# Side-chain replacements in a minibinder against a DUF4157 domain-containing protein

An exposed β-strand edge poses a double chemical problem: a partner must match its backbone hydrogen bonds while fitting side chains to the surfaces on either side. On the DUF4157 domain-containing protein from Alphaproteobacteria, such an edge lay between a helical surface and the face of a sheet, both mixing nonpolar and charged groups. All structures and binding outcomes described here were computed, not measured.

Target sequence: MWIPTGLTVADENYHLKTNTKIYSLGHNRYCAVLKSANLFIGYRNIDVYVSNKYMPGSCEHESIMNHENIHVQIFRDTLYKHAFGIEKAIRQRAKRIGPVYLRSADAAANKIERLLDAQIRPLFKRMSQDITRKNARIDTKSNYRREQAMCSNW

Starting binder sequence: SKIPLFIFILINLGVPDFSKEEKEQLKEILKALNSGDEEEFFKLLEEARKSFSEEHKHVLDFVDEFEEMLSKQ

Predicted starting complex, target first:
């Protein structure tokens, strides 16, 4: 017997900022060179909800909390799993971004940032998809049935 | 309960890498941020602003801006 009893939600996010050296070449020509790239990636919050039908301290509440804590662990572990590959990919991409020549200093710097963001977006999406797959594996009818069999007052 | 969790990926290309001390300071700043300890976060950030090399100080501005962005929710 399967029933919805808890929920874990995470606000997945990343924030990128690049720092560039700008050279004025005269005649409204500029060259931007990437000097560093700074990225935060992760979750603004991971929220766990448990149905108020089940009192704290009951067998059922503890069973629900154990299940939802596995979701929390999946979010944490999956972030660390993907972090190394994301860093490596961004570093390799950043090393291959050559100087950018444009007629606006801001446009040149912005182009560099967009090139790196284009690298990050699919990697972040892949991490999010991996999270979705892993979370779904513990939300199966058979897994809920196995977990709920430990308690008798559902 | 709400639990923030972030990691830094900080890449230096045209400037020297962070010193050992700077890496430790960044580690403690991230720990304070992820624990929600705003007082410790700003204390550590101010200490880092006094000691970070000039070519790395932009990282502290980035961290400060990110904390501000988180607090606007």
């Amino acid at each position: 017997m399967w029933i919805p009893t808890g929920l874990t939600v995470a606000d997945e996010n990343y924030h990128l900022k690049t720092n560039t050296k700008i050279y004025s070449l005269g005649h409204n020509r500029y060259c931007a060179v990437l000097k560093s790239a700074n990225l935060f990636i992760g979750y603004r919050n991971i929220d766990v909800y448990v149905s108020n039908k089940y009192m704290p301290g009951s067998c059922e509440h503890e069973s629900i909390m154990n299940h939802e804590n596995i979701h929390v662990q999946i979010f944490r572990d999956t972030l660390y799993k993907h972090a190394f590959g994301i860093e490596k990919a961004i570093r390799q991409r950043a090393k291959r971004i050559g100087p950018v020549y444009l007629r606006s200093a801001d446009a040149a710097a912005n182009k560099i940032e967009r090139l790196l963001d284009a690298q990050i977006r699919p990697l972040f999406k892949r991490m999010s998809q991996d999270i979705t797959r892993k979370n779904a594996r513990i939300d199966t009818k058979s897994n809920y049935r196995r977990e709920q069999a430990m308690c008798s007052n559902w | 309960s709400k639990i923030p969790l972030f990691i830094f990926i900080l890449i230096n290309l045209g400037v020297p890498d962070f010193s050992k001390e700077e890496k430790e300071q960044l580690k403690e700043i991230l720990k304070a941020l992820n624990s929600g300890d705003e007082e410790e976060f700003f204390k550590l950030l101010e200490e880092a602003r006094k000691s970070f090399s000039e070519e790395h100080k932009h990282v502290l501005d980035f961290v400060d801006e990110f904390e501000e962005m988180l607090s606007k929710q």

The 73-residue binder laid its N-terminal strand and the following loop along the target from Lys35 to Ile46. Binder Leu5, Ile7, Ile9 and Ile11 faced the helical surface, while binder Phe6, Phe8 and the third helix covered the sheet around target Phe40. Each step was made from, and compared with, the baseline, meaning the best design up to that point.

## 1. F6Y

F6Y, in the binder's strand, was predicted to stabilize the complex. Phe6 had rested against target residues Phe40 through Arg44. Tyr6 preserved that packing and added hydrogen bonds to target Asn13 and the backbone of target Arg44. The gain probably came from placing a hydroxyl near polar partners without giving up the ring. Tyr6 was carried forward.

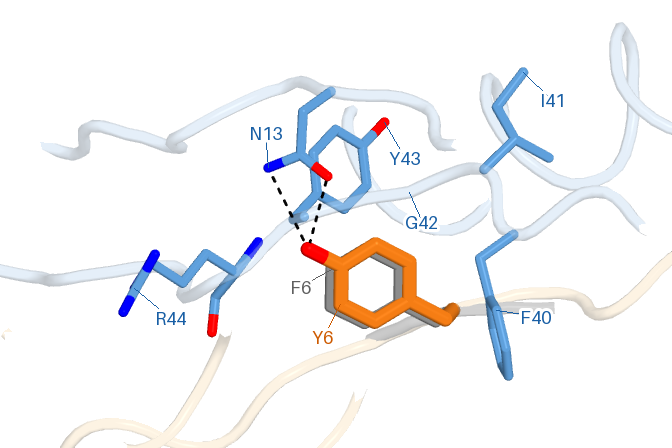
F6Y beside target Asn13 and Phe40 through Arg44, with the old side chain gray, the new one orange and target residues blue. Here and below, any dashes link polar atoms that lie close in one sampled model; the text follows the consensus of the predictions, so the two can differ.

## 2. L13A

With L13A, in the loop after the binder's strand, predicted binding was far weaker. Leu13 had touched target Leu34, Lys35 and Ala94. Ala13 lay against target Ile90 and Arg91 instead, and its backbone hydrogen bond moved from target Lys35 to Ala37. Binder Gly14 also lost its bond to target Lys35. A methyl group was apparently too small to hold the loop in place, and Leu13 stayed.

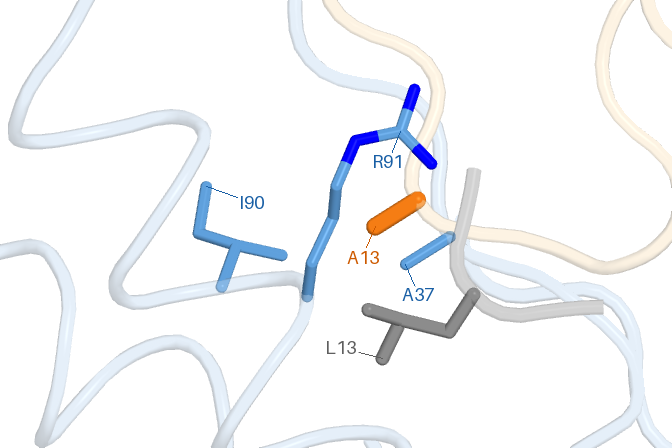
L13A near target Ala37, Ile90 and Arg91, with the old binder laid onto the new pose.

## 3. E68Q

E68Q, in the binder's third helix, scored above the baseline and was kept. Neither Glu68 nor Gln68 made lasting contact with the target, although binder Leu33 regained a contact with target Phe40 that had been lost in step 1. Removing a negative charge may have acted indirectly, but the contacts offered no clear explanation.

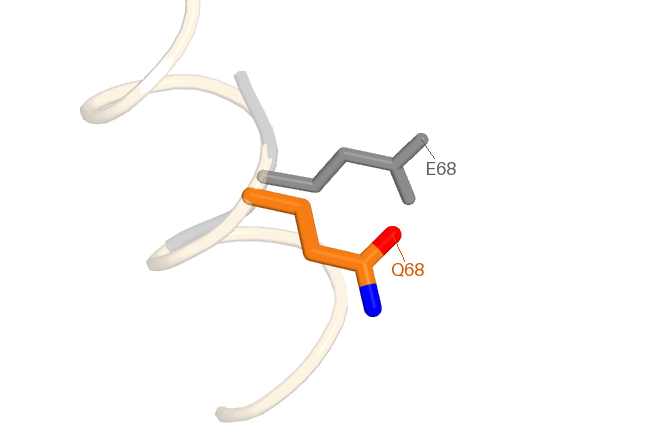
E68Q, with no target residue close enough to be drawn.

## 4. P4R+V15L

P4R+V15L, in the binder's strand and the adjoining loop, was superior by the score. Arg4 lay against target Arg44, as Pro4 had, while Leu15 reached target Lys35 and Ser36 where Val15 had lacked a consistent partner. Backbone hydrogen bonds also formed from binder Ser1 to target Val48 and from binder Ile3 to target Ile46.

Removing proline may have eased strand pairing, and leucine's extra reach may have helped the loop, but their contributions could not be separated. Both replacements entered the baseline.

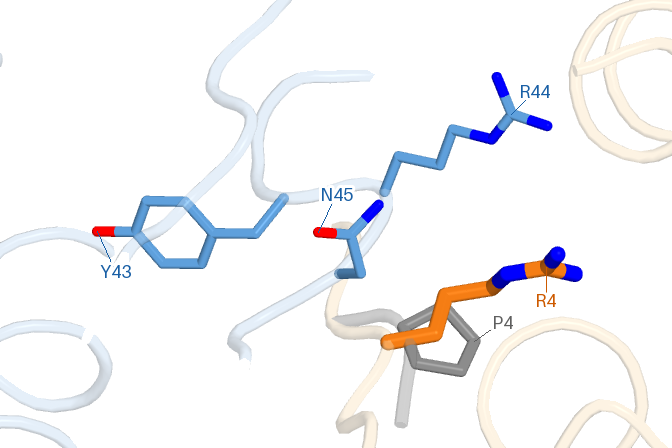
P4R beside target Tyr43, Arg44 and Asn45.

## 5. F8I+L70I

F8I+L70I, in the binder's strand and third helix, scored about level with the baseline and was not adopted. Ile8 still met target Phe40 but no longer Asn38, which binder Leu10 now touched. Ile70 stayed against target Arg44 without the hydrogen bond that the Leu70 backbone had made. Nonpolar packing survived at both positions, which may have been sufficient.

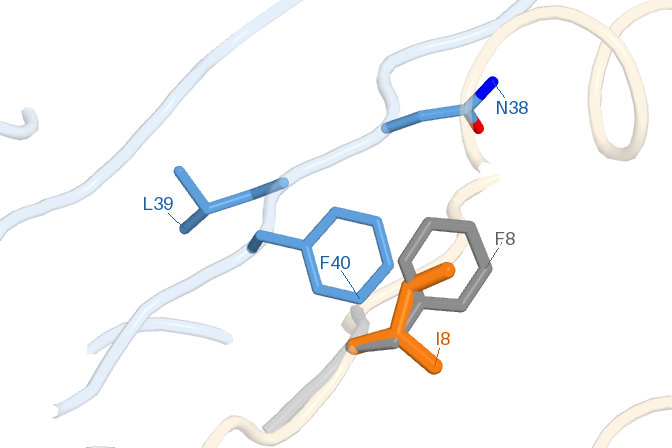
F8I beside target Asn38, Leu39 and Phe40.

## 6. F66L

F66L, in the binder's third helix, was predicted to destabilize the complex. Leu66 touched target His15 and Phe40 just as Phe66 had, so no lost partner accounted for the result. A flat phenyl ring may have fitted those aromatic side chains more closely than a smaller, branched group could. The baseline retained Phe66.

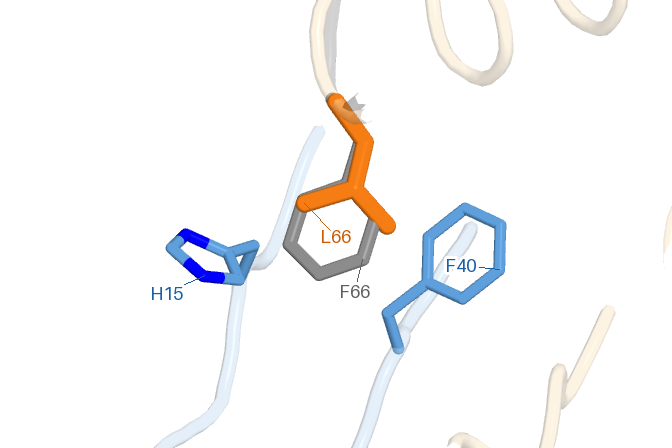
F66L beside target His15 and Phe40.

## 7. L15Y

Predicted binding was essentially unchanged by L15Y in the binder's loop. Tyr15 gave up leucine's contacts with target Lys35 and Ser36, and binder His58 lost a hydrogen bond to target Asn19. Binder Leu13 picked up contact with target Lys35, so the losses were perhaps either minor or offset. Leu15 remained.

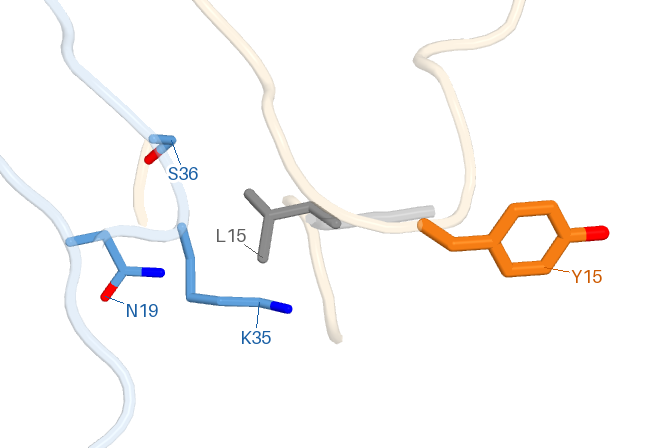
L15Y near target Asn19, Lys35 and Ser36.

## 8. Y6D

Y6D, in the binder's strand, scored far below the baseline and was discarded. Asp6 touched target Arg44 and bonded to the backbone of target Asn45, but lost tyrosine's contacts with target Asn13 and Phe40 through Tyr43. The binder shifted, its Ser1 pairing with target Val50 in place of Val48. A short carboxylate, costly to remove from water, was probably a poor substitute for a ring spanning this surface.

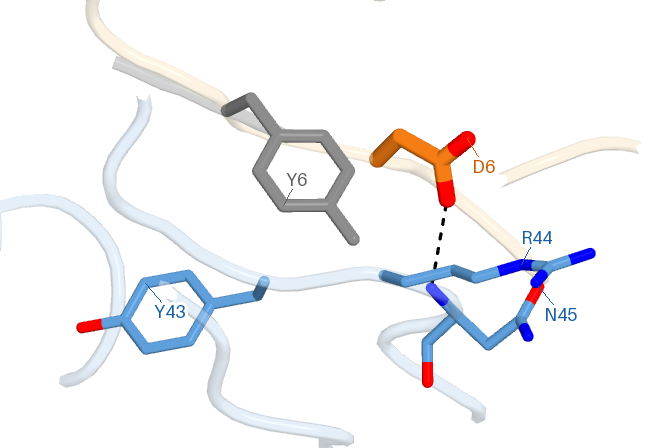
Y6D near target Tyr43, Arg44 and Asn45, with the old binder laid onto the new pose.

## 9. I3G

I3G, near the start of the binder's strand, made little difference by the score. Ile3 had paired with the backbone of target Ile46 and nestled against target Ile46 and Val72, whereas Gly3 only grazed the surface. That a whole side chain could go suggested that this position contributed little. Ile3 stayed in the baseline.

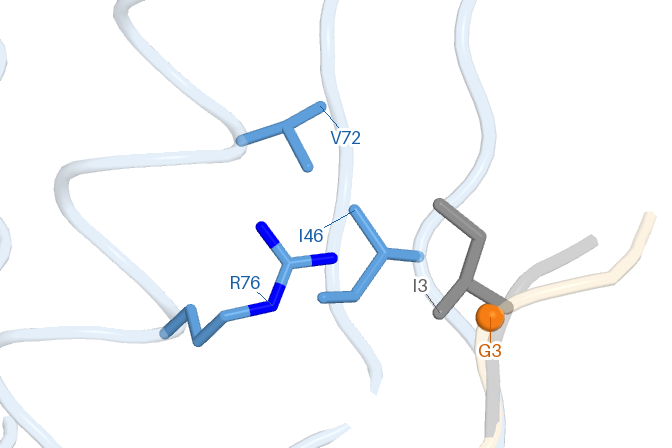
I3G near target Ile46, Val72 and Arg76.

## 10. I3E

I3E was predicted neither to stabilize nor to destabilize the complex appreciably. Binder Glu3 preserved the backbone bond to target Ile46 and exchanged isoleucine's nonpolar contacts for a salt bridge with target Arg76. Surface ion pairs often only just repay the cost of displacing water, which could explain the lack of gain. The replacement was not kept.

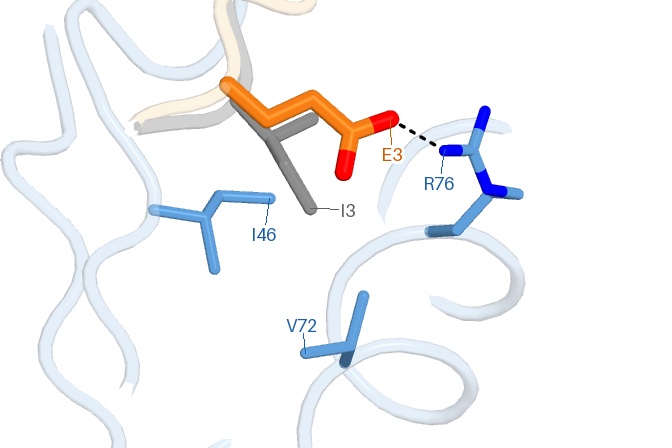
I3E near target Ile46, Val72 and Arg76.

## 11. L13E

L13E, in the binder's loop, scored on a par with the baseline and was not carried forward. Glu13 lost leucine's contact with target Leu34 but still lay against target Ala94 and Lys95 and bonded to the backbone of target Lys35. Set beside L13A, this suggested that length mattered more than hydrophobicity, with glutamate's methylene groups supplying packing that alanine could not.

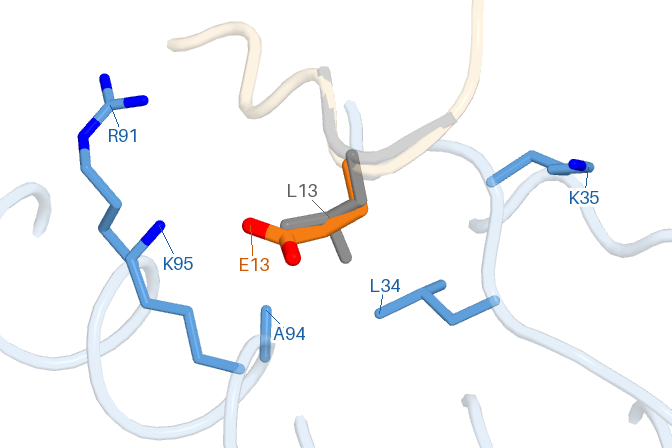
L13E among target Leu34, Lys35, Arg91, Ala94 and Lys95.

## 12. Y6H+G14R

Y6H+G14R, in the binder's strand and loop, was far inferior by the score. His6 kept a hydrogen bond to the backbone of target Arg44 but lost tyrosine's broad packing and its bond to target Asn13. Arg14 bonded to the backbones of target Leu34 and Ala94, replacing glycine's pairing with target Lys35.

The binder slipped much as it had with Y6D, which pointed toward the loss of tyrosine, although Arg14 could also have contributed. Neither replacement was retained.

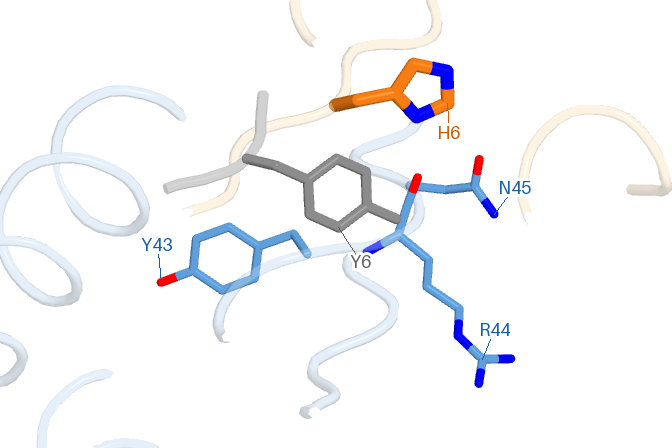
Y6H near target Tyr43, Arg44 and Asn45, with the old binder laid onto the new pose.

## 13. I11W+G14W

Predicted binding was much weaker with I11W+G14W, in the binder's strand and loop. Ile11 had paired with target Ala37 and leaned on target Arg91, while Gly14 had paired with target Lys35. The variant could not be placed reliably on the target, leaving its contacts unknown. Either bulky indole might have obstructed the backbone pairing, and both were dropped.

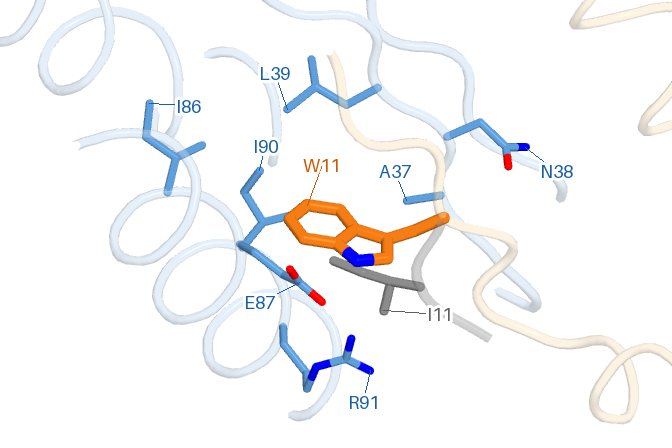
I11W near target Ala37, Leu39, Glu87, Ile90 and Arg91, with the variant laid onto the earlier design's pose.

## 14. L70M

L70M, late in the binder's third helix, left predicted binding about where it was. Met70 remained against target Arg44 but lost the backbone hydrogen bond to it, as Ile70 had in step 5. That bond therefore seemed dispensable, and the exact shape of the nonpolar side chain unimportant. The baseline kept Leu70.

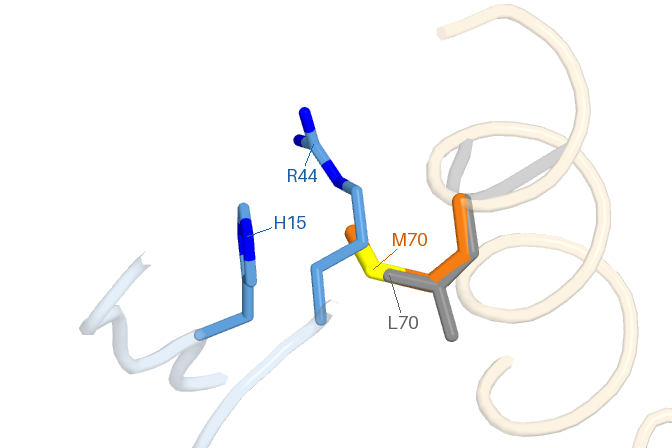
L70M near target His15 and Arg44.

## 15. F8L+I11V

F8L+I11V, which shrank two side chains of the binder's strand, scored roughly the same as the baseline. Leu8 held on to target Phe40 but not Asn38. Val11 maintained the backbone bond to target Ala37 and touched target Ile90 as well as Arg91, while binder Gly14 and Leu15 lost contact with target Lys35. Smaller aliphatic groups appeared adequate, but neither was adopted.

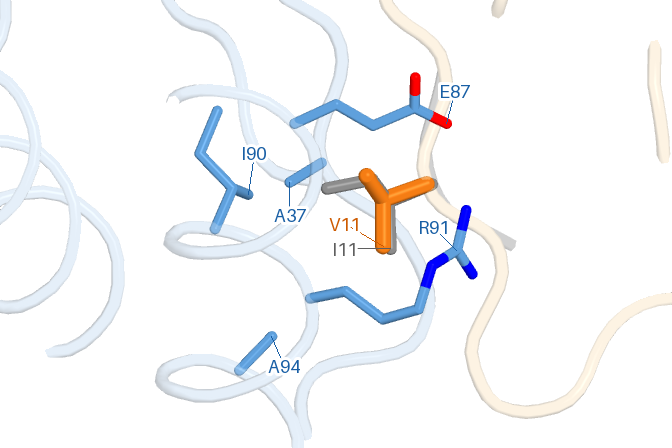
I11V among target Ala37, Glu87, Ile90, Arg91 and Ala94.

## 16. I3L+F66Y

I3L+F66Y, in the binder's strand and third helix, was predicted to destabilize the complex greatly and was set aside. Leu3 stayed paired with target Ile46 but lost target Val72. Tyr66 kept the contacts with target His15 and Phe40 and added a hydrogen bond to target Asn13. Meanwhile, binder Arg4 and Phe62 parted from target Arg44 and Leu16, respectively.

These modest changes did not explain so large a loss. The earlier tolerance of binder position 3 cast suspicion on the Tyr66 hydroxyl, perhaps awkward to bury, but F66Y was not tested alone.

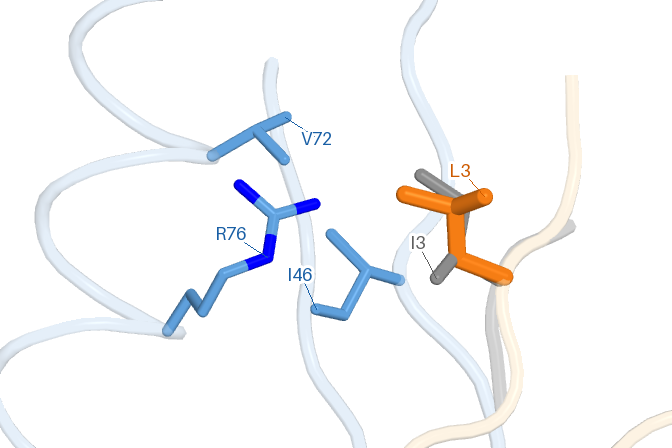
I3L near target Ile46, Val72 and Arg76.

## 17. E65Y

E65Y, in the binder's third helix, was comparable to the baseline by the score. Glu65 had formed a salt bridge with target Lys17, whereas Tyr65 found no regular partner. As with I3E, an ion pair at the rim of the interface seemed to be worth little. Glu65 was retained.

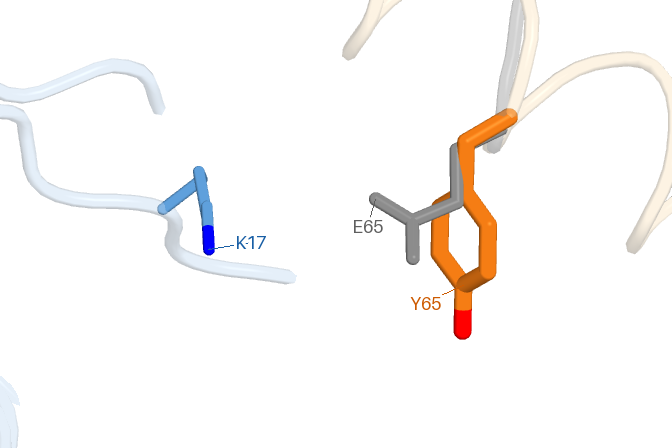
E65Y near target Lys17.

## 18. I11L+L13F

With I11L+L13F, where the binder's strand ran into its loop, predicted binding hardly changed. Leu11 added contacts with target Glu87 and Ile90. Phe13 packed against target Leu34, Lys35, Ser36 and Ala94 but no longer Lys95, and both residues kept their backbone bonds. The region apparently accommodated these shapes without rewarding the extra contact, so the baseline stood.

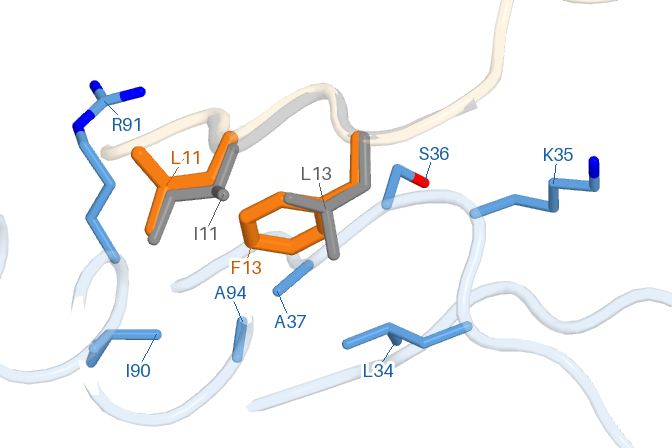
I11L+L13F among target Leu34 through Ala37, Ile90, Arg91 and Ala94.

## 19. I11R+F62R

I11R+F62R, in the binder's strand and third helix, scored far below the baseline and was not kept. Ile11 had lain against target Arg91, and Phe62 had covered target His15, Leu16, Lys17, Asn38 and Phe40. No dependable bound arrangement emerged for the variant. Lost nonpolar packing and repulsion from target Arg91 or Lys17 were plausible causes, though neither replacement could be singled out.

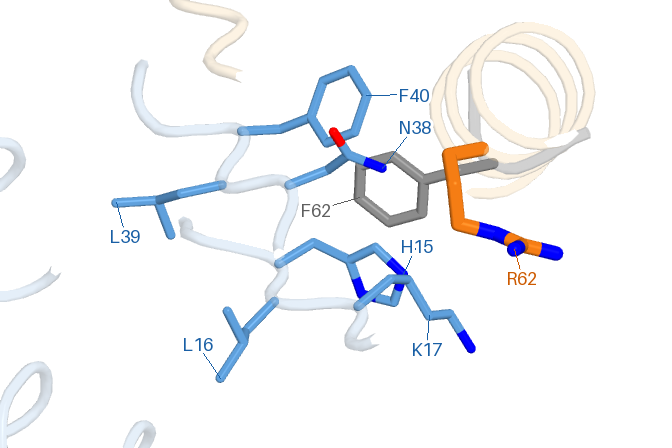
F62R near target His15 through Lys17 and Asn38 through Phe40.

## The resulting design

The best design was the baseline established in step 4, carrying P4R+F6Y+V15L+E68Q. Its predicted binding was far stronger than that of the starting binder, and its interface was modelled with confidence.

Final binder sequence: SKIRLYIFILINLGLPDFSKEEKEQLKEILKALNSGDEEEFFKLLEEARKSFSEEHKHVLDFVDEFEQMLSKQ

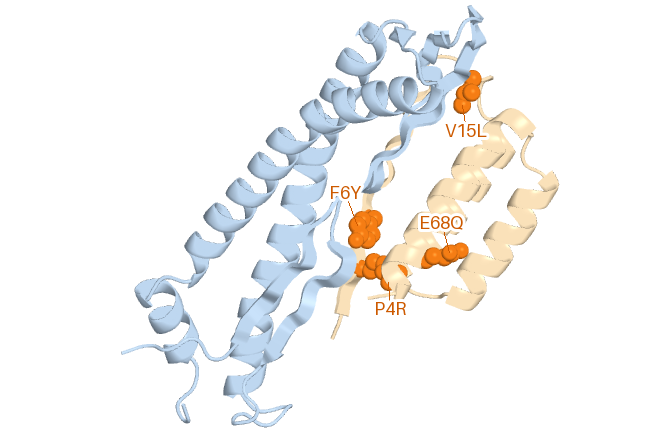
The whole final complex, with the target pale blue, the binder pale orange and the side chains that differ from the start as orange spheres.

## What the predictions favored

The predictions favored a binder strand and flanking loop residues paired along the target from Lys35 to Val48. Binder Leu5, Ile7 and Ile9 supplied nonpolar packing on the helical side, although they were never varied. The clearest preference was for tyrosine at binder position 6, combining broad ring contact with hydrogen bonds to target Asn13 and the Arg44 backbone. Over target His15 and Phe40, phenylalanine was preferred to leucine at binder position 66, and binder Phe62 packed widely but was not tested alone.

Binder position 13 appeared to need more than a methyl group, accepting leucine, glutamate or, in a paired replacement, phenylalanine. Paired replacements also suggested that isoleucine, valine or leucine suited position 11, and that position 8 could be aliphatic or aromatic. Binder positions 3, 15, 65 and 70 were tolerant. Gln68 was favored without direct contact, and Arg4 and Leu15 were favored as a pair.

The predictions argued against Asp6, Ala13 and Leu66 in the binder, and against the combinations Y6H+G14R, I11W+G14W, I3L+F66Y and I11R+F62R. Overall, they favored preserving the strand's alignment and the aromatic packing around target Phe40 over adding salt bridges at the rim.